Student: The target is a rhodanese domain-containing protein from Orbiliaceae.

Target sequence: METDPPLKRISREELAALLLDAQKEAPQPDDQTAAAAAPAPKPTIAIIDVRDSDHVGGHIRSSIHSPSTTLGIDMDTLLPKLKSYDKVIFHCALSQQRGPSAAYKYLRTKRALEQRRRLATSAEEEELLFGSISGGKGEGAQEVYVLDGGFVKWQEKYGGDERLTEKYDAEIWKEGYDY

Starting binder: MTLEEYKKLAEKYLKNPTNEDVVELMVLHKYLKKTMKNATYEEFKEEFEKIYKPPFKSEEAKEELIKFLYENLR

Computed backbone of the complex, before any changes:
């Protein structure tokens, strides 16, 4: 029986570096007013937090919450949102089940839609069935990862770092670490 | 309560609990200790059942777990 290839994983240190680099590229209010006539660049990294009832005690900065229990329904909304990102990172609390399953479901759905698009017989049929696709990320240009260790490992190192974590509640995690 | 204690609760009351089920139970219980410390049992049970829905071994097992967690809200 054939299976999908293993999912790529990204470490908390690699993801933190990517997020900090993205912050350095943001326009500075006092430095760039004239140069910033063009709009600010869109983010290129999307982080999808699929925790369910355990989506508490903080989250990775700018992450999108898409609970694993409803992801099957929510995928139709999520796919169009994510199609222009260079990197999409899924995670849950531990990234052992829910995170990998979400990433796999995303990749399977994306592949299926791309195959149906390629079977369309004309540009008009493609527009009617799938909407405008010109200029989107095709042919595996988008990288999809699972955050190794999930939020539990992330918050151990970066929970107190407001550049990287939002709404951190150390009280929830502090009691859990007194083992 | 320790992580090992939450693991024992999960093994006792849940069907085939995973590591993620155990962490979810621990995080949720700690959150509810903070947000529902003065709640009645019925208020706690209603909120817990709304948000934590793993496969329990039985309805009786679910009720026992909820009662145990409520009694440990202090």
């Amino acid at each position: 029986m054939e299976t999908d290839p293993p999912l790529k994983r990204i470490s908390r240190e690699e993801l933190a570096a990517l997020l900090l680099d993205a912050q350095k590229e943001a326009p500075q209010p006092d430095d760039q007013t004239a140069a910033a006539a063009a709009p600010a660049p869109k983010p290129t990294i999307a982080i999808i937090d699929v925790r369910d009832s355990d989506h508490v005690g903080g989250h990775i900065r700018s992450s999108i919450h898409s609970p694993s229990t409803t992801l099957g329904i929510d995928m139709d909304t999520l796919l169009p949102k994510l199609k222009s990102y260079d990197k999409v990172i899924f995670h849950c609390a531990l990234s052992q089940q829910r995170g990998p399953s979400a990433a796999y479901k995303y990749l399977r759905t994306k592949r299926a839609l791309e195959q149906r698009r390629r079977l369309a017989t004309s540009a008009e049929e493609e527009e009617l069935l799938f909407g405008s696709i010109s200029g989107g990320k095709g042919e595996g240009a988008q990288e999809v990862y699972v955050l190794d260790g999930g939020f539990v490992k992330w918050q151990e190192k970066y929970g107190g770092d407001e550049r990287l974590t939002e709404k951190y509640d150390a009280e929830i995690w502090k009691e859990g670490y007194d083992y | 309560m320790t992580l090992e204690e939450y693991k024992k609760l999960a093994e006792k009351y849940l069907k085939n609990p995973t590591n993620e089920d155990v962490v979810e139970l621990m995080v949720l219980h700690k959150y509810l200790k903070k947000t529902m410390k003065n709640a009645t049992y019925e208020e706690f049970k209603e909120e817990f059942e709304k948000i934590y829905k793993p496969p329990f071994k039985s309805e009786e097992a679910k009720e026992e777990l909820i009662k145990f967690l409520y009694e440990n809200l202090r």

Tutor: All structures and outcomes here are computed predictions, and real binding may differ.

Student: The first trial is N19K, in the binder's second helix. Would it beat the starting design, our reference?

Tutor: Probably not; they are predicted to be even. The binder trades a hydrogen bond to target Q96 for packing against target Y179, so that bond seems dispensable. The reference stays.

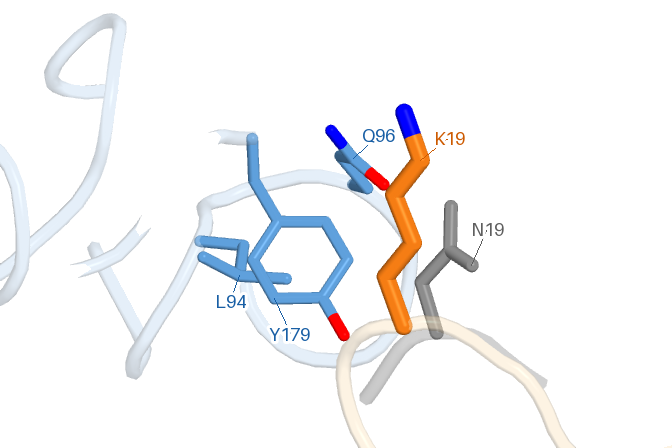
N19K near target L94, Q96 and Y179, with the old side chain gray, the new one orange and target residues blue. The close-ups each come from a single predicted structure, whose polar contacts are dashed; a bond that most other predictions lack is treated as absent in the text.

Student: Would Y31D, on the same helix, improve our hit?

Tutor: No, it is predicted to be a lateral change. Tyrosine rests against target V56 and I172, while the shorter aspartate reaches only V56. The ring appears optional, but the reference keeps it.

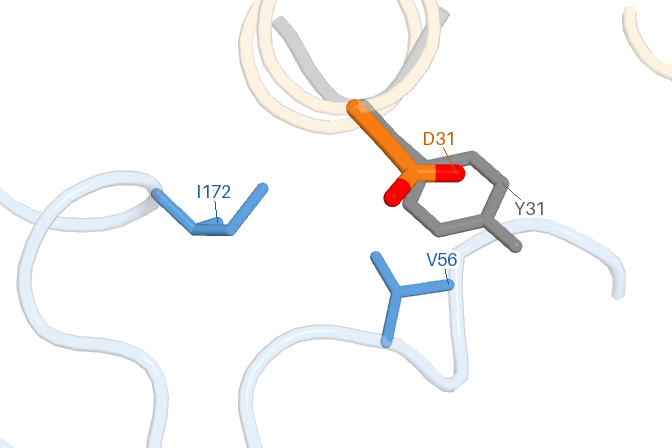
Y31D with target V56 and I172.

Student: Is M26Q, also in helix 2, an improvement or a regression?

Tutor: A large predicted improvement, and our new reference. Methionine has no lasting contact with the target. Glutamine hydrogen-bonds to the target's G176 backbone and Y179, and lies against Y177. Its amide can donate and accept hydrogen bonds, which probably helps secure the target's tail. Binder N19 and V22 also pick up contacts with Y179.

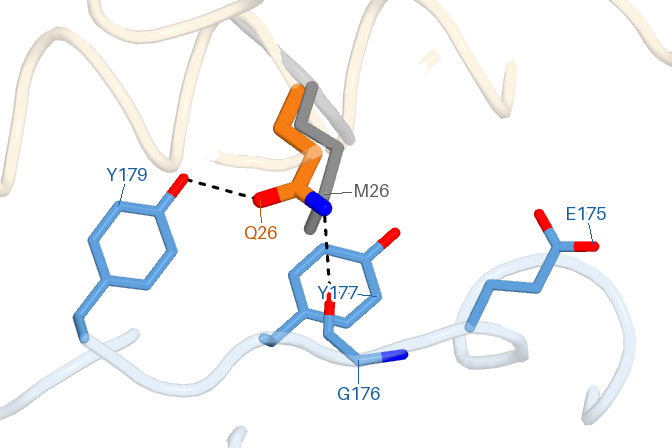
M26Q with target E175, G176, Y177 and Y179.

Student: How would you characterise V23F, Q26Y and V27F together?

Tutor: Severely impaired binding is predicted, with no reliable placement on the target. In the reference, V23 touches target A93, L94 and Y179, and V27 touches D54, W173 and Y177. Three aromatic rings may overcrowd this helix face, and the glutamine's amide is gone too, but no single mutation can be blamed.

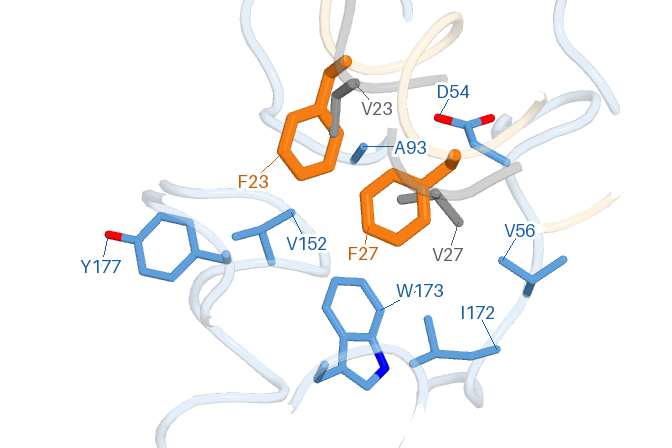
V23F and V27F with target D54, A93, I172, W173 and Y177.

Student: If a variant with E20Y, E24Q and K30R were built, would it beat the reference?

Tutor: Probably not; it is expected to fall far short, again without a dependable bound structure. The binder's E20 and E24 both form salt bridges with target R98, while K30 bonds to the target's K174 backbone. Removing both acids may leave that arginine without a partner, though the three effects are entangled.

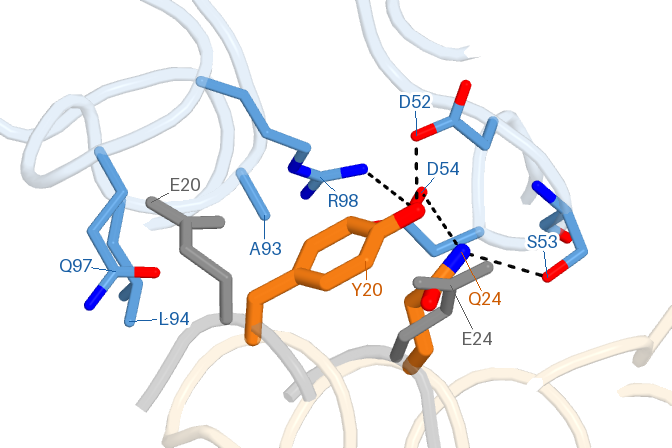
E20Y and E24Q with target D52, S53, D54, Q97 and R98.

Student: Would switching to E20V alone help?

Tutor: No, it is a major predicted setback, and the binder's placement is uncertain. Besides pairing with target R98, E20 on helix 2 hydrogen-bonds to the backbone of target Q96 and Q97. A short, nonpolar valine offers neither the charge nor the oxygens, which likely explains the loss.

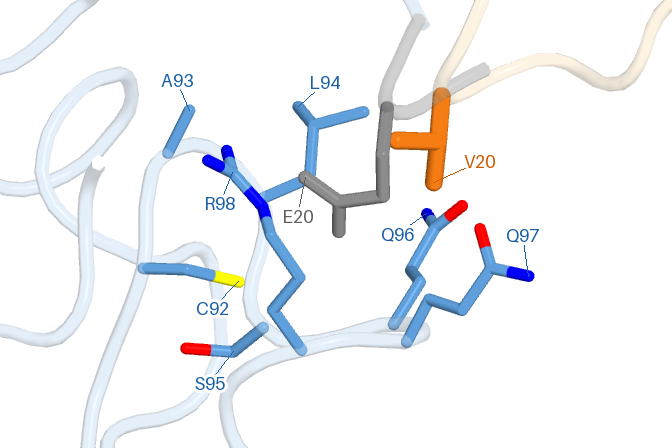
E20V with target L94, Q96, Q97 and R98.

Student: For binding, is I51L in helix 3 a step forward or back?

Tutor: Forward in the prediction, so it joins the reference. Isoleucine only grazes target S53, whereas leucine packs against it and hydrogen-bonds to it through the binder's backbone. Branching farther from the backbone may allow a closer fit. Binder E20 and E24 each lose a hydrogen bond to the target's backbone along the way.

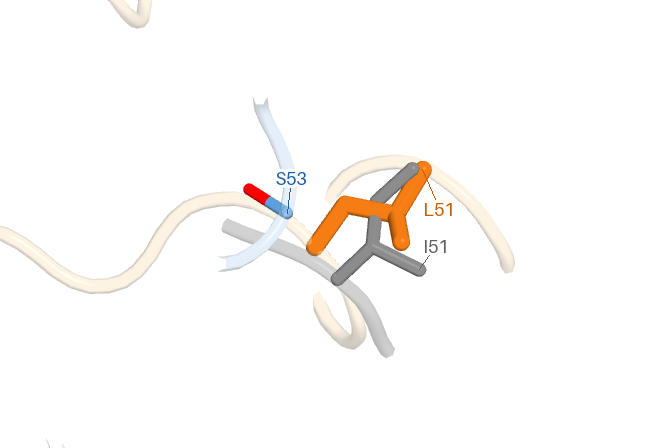
I51L with target S53.

Student: What is the binding outcome of L3P, E24Y and K30Q?

Tutor: Improved binding is predicted, and all three carry forward. E24 sits uncomfortably near the target's acidic D52 and D54. The neutral tyrosine instead hydrogen-bonds to target S53 and packs against D54 and R98, so relief of repulsion is plausible. P3, in helix 1, keeps contact with target D178 but lets go of Y179. Q30 still touches target I172, without lysine's bond to its backbone. The credit belongs to the group.

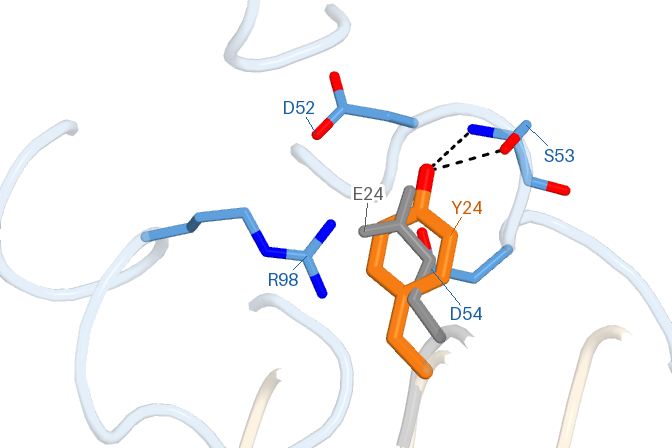
E24Y with target D52, S53, D54 and R98.

Student: Would a binder carrying N19D, Y24E and L28F outdo the reference?

Tutor: Probably not; it is predicted to be far weaker. D19 swaps the hydrogen bond to target Q96 for contact with Y179, and F28 settles against target S53, which leucine only brushes. E24 forms a salt bridge with target R98 but returns a negative charge beside D52 and D54. That fits the repulsion idea without isolating it.

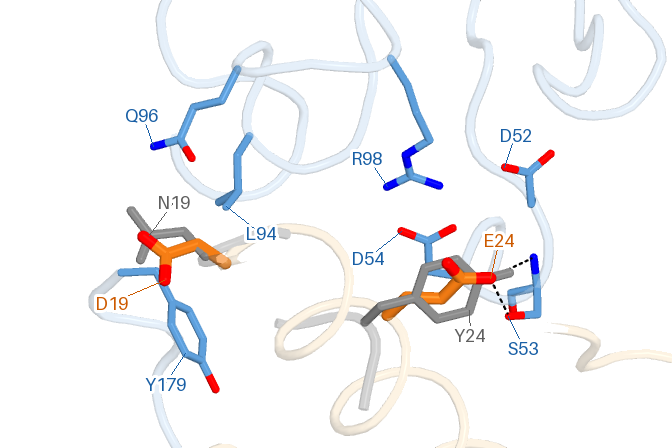
Y24E and N19D with target D52, S53, D54, Q96, R98 and Y179.

Student: Would adopting E20L improve our hit?

Tutor: No, a large setback is expected. Leucine packs against target L94 and R98 but cannot form the salt bridge. Binder T18 also stops packing on target Q97, and Y24 on R98. Hydrophobic contact seems a poor substitute for the charge.

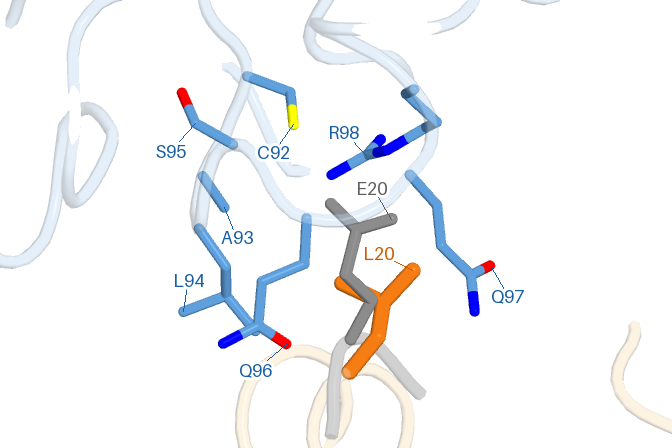
E20L with target L94, Q96, Q97 and R98.

Student: Is P3K a gain or a loss?

Tutor: A predicted loss. Lysine keeps proline's contact with target D178, adds a hydrogen bond to its backbone and reaches Y179, so the contacts don't explain the result. Proline often suits the start of a helix, and that may be what matters here.

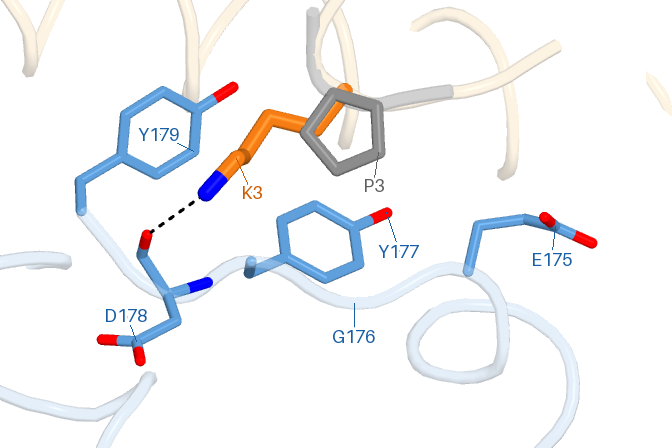
P3K with target Y177, D178 and Y179.

Student: How do T18M, L28I and Q30N affect binding?

Tutor: It is predicted to be essentially unchanged. M18, in the loop before helix 2, still touches target Q97 but loses threonine's hydrogen bond. I28 packs against target S53, and N30 adds hydrogen bonds to the target's I172 backbone and Y177. These effects may be small or may cancel, and the reference stands.

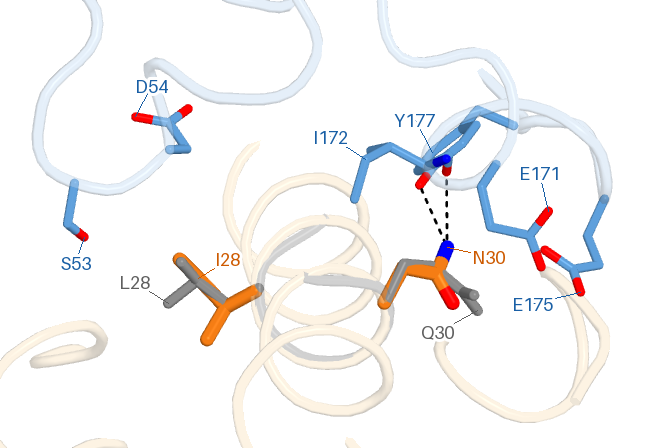
Q30N and L28I with target S53, D54, I172 and Y177.

Student: Would a Q26L variant bind better than the reference?

Tutor: Probably not; it is modelled as much weaker. Leucine loses the hydrogen bond to the target's G176 backbone and hardly reaches Y177. With both methionine and leucine faring poorly, the polar amide looks like the useful feature.

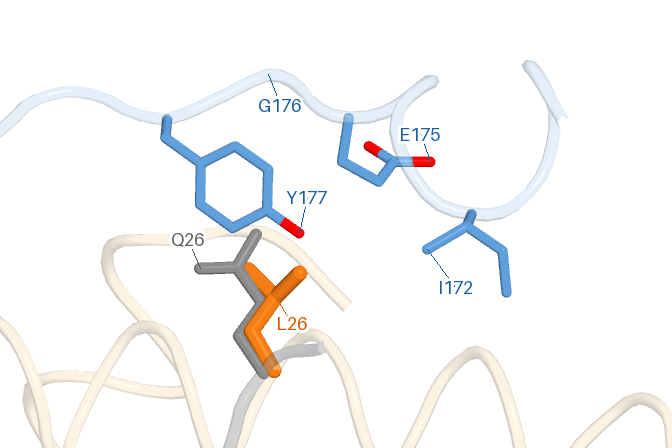
Q26L with target I172, G176 and Y177.

Student: Would swapping in P3N be an improvement?

Tutor: No, it is a predicted setback. Where proline simply rests on target D178, asparagine hydrogen-bonds to that residue's backbone and to Y179, and touches Y177. As with lysine, extra contacts don't help, which again hints at a role for proline's rigidity.

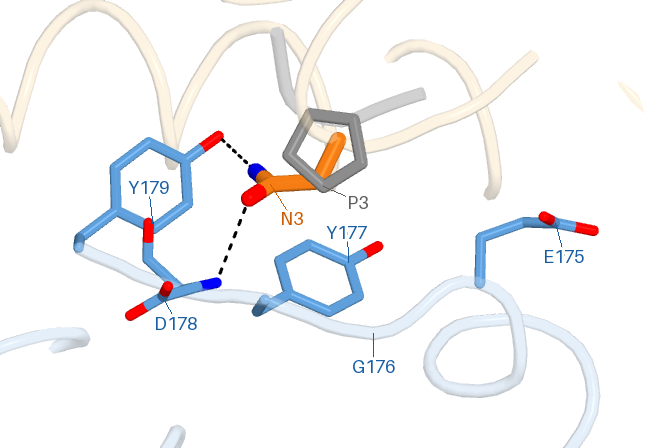
P3N with target Y177, D178 and Y179.

Student: Is E20W an improvement or a regression?

Tutor: A large predicted regression. Tryptophan hydrogen-bonds to target D54 and lies against R98, but the salt bridge is gone. Binder Y24 also loses its packing on R98 and its bond to the target's S53 backbone. Valine, leucine and tryptophan differ in size yet all fall far behind, pointing to the missing carboxylate.

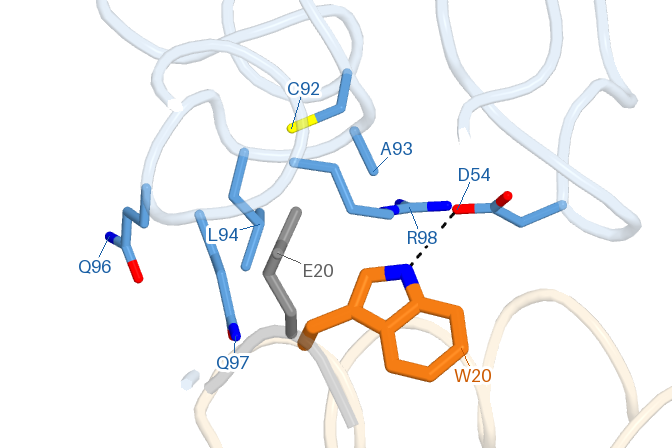
E20W with target D54, Q97 and R98.

Student: How would you describe the effect of Y31F?

Tutor: Binding is expected to stay about the same. Phenylalanine touches target V56 and I172 just as tyrosine does, so the hydroxyl seems to add little. The reference keeps Y31.

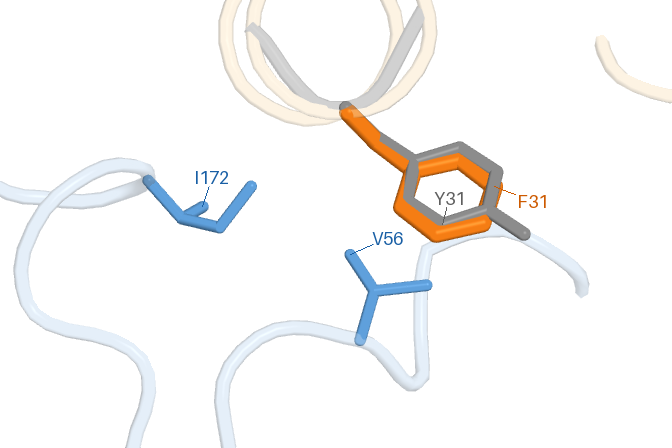
Y31F with target V56 and I172.

Student: Which design is best overall?

Tutor: The one carrying L3P, E24Y, M26Q, K30Q and I51L. It has a confidently modelled interface and is predicted to bind far better than the start.

Final binder: MTPEEYKKLAEKYLKNPTNEDVVYLQVLHQYLKKTMKNATYEEFKEEFEKLYKPPFKSEEAKEELIKFLYENLR

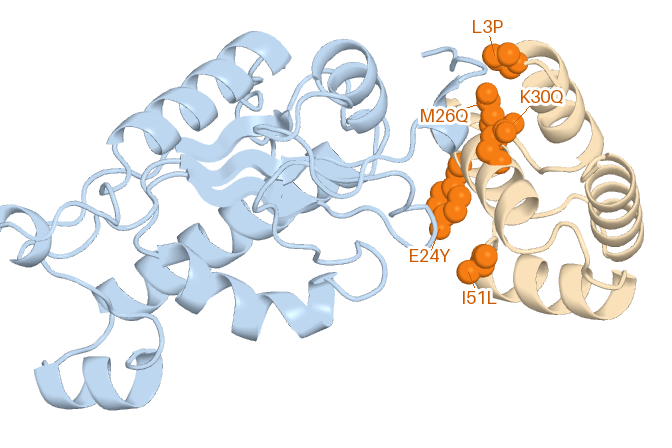
The final complex, with the target pale blue, the binder pale orange and side chains that differ from the start as orange spheres.

Student: What does this target want from a binder?

Tutor: The predictions favor an interface carried by helix 2, with two polar anchors: glutamate at binder position 20 for target R98, and glutamine at 26 for the target's G176 backbone and Y177. Nonpolar replacements at either are best avoided.

They also favor leucine at 51 against target S53, and proline over lysine or asparagine at 3. On evidence from combined mutations only, they favor neutral tyrosine at 24 over an acid beside target D52 and D54, and small valines at 23 and 27 over bulky rings. Position 31 looks tolerant, as does 19 for lysine. Adding contacts is not enough in these predictions, especially when it costs an anchor.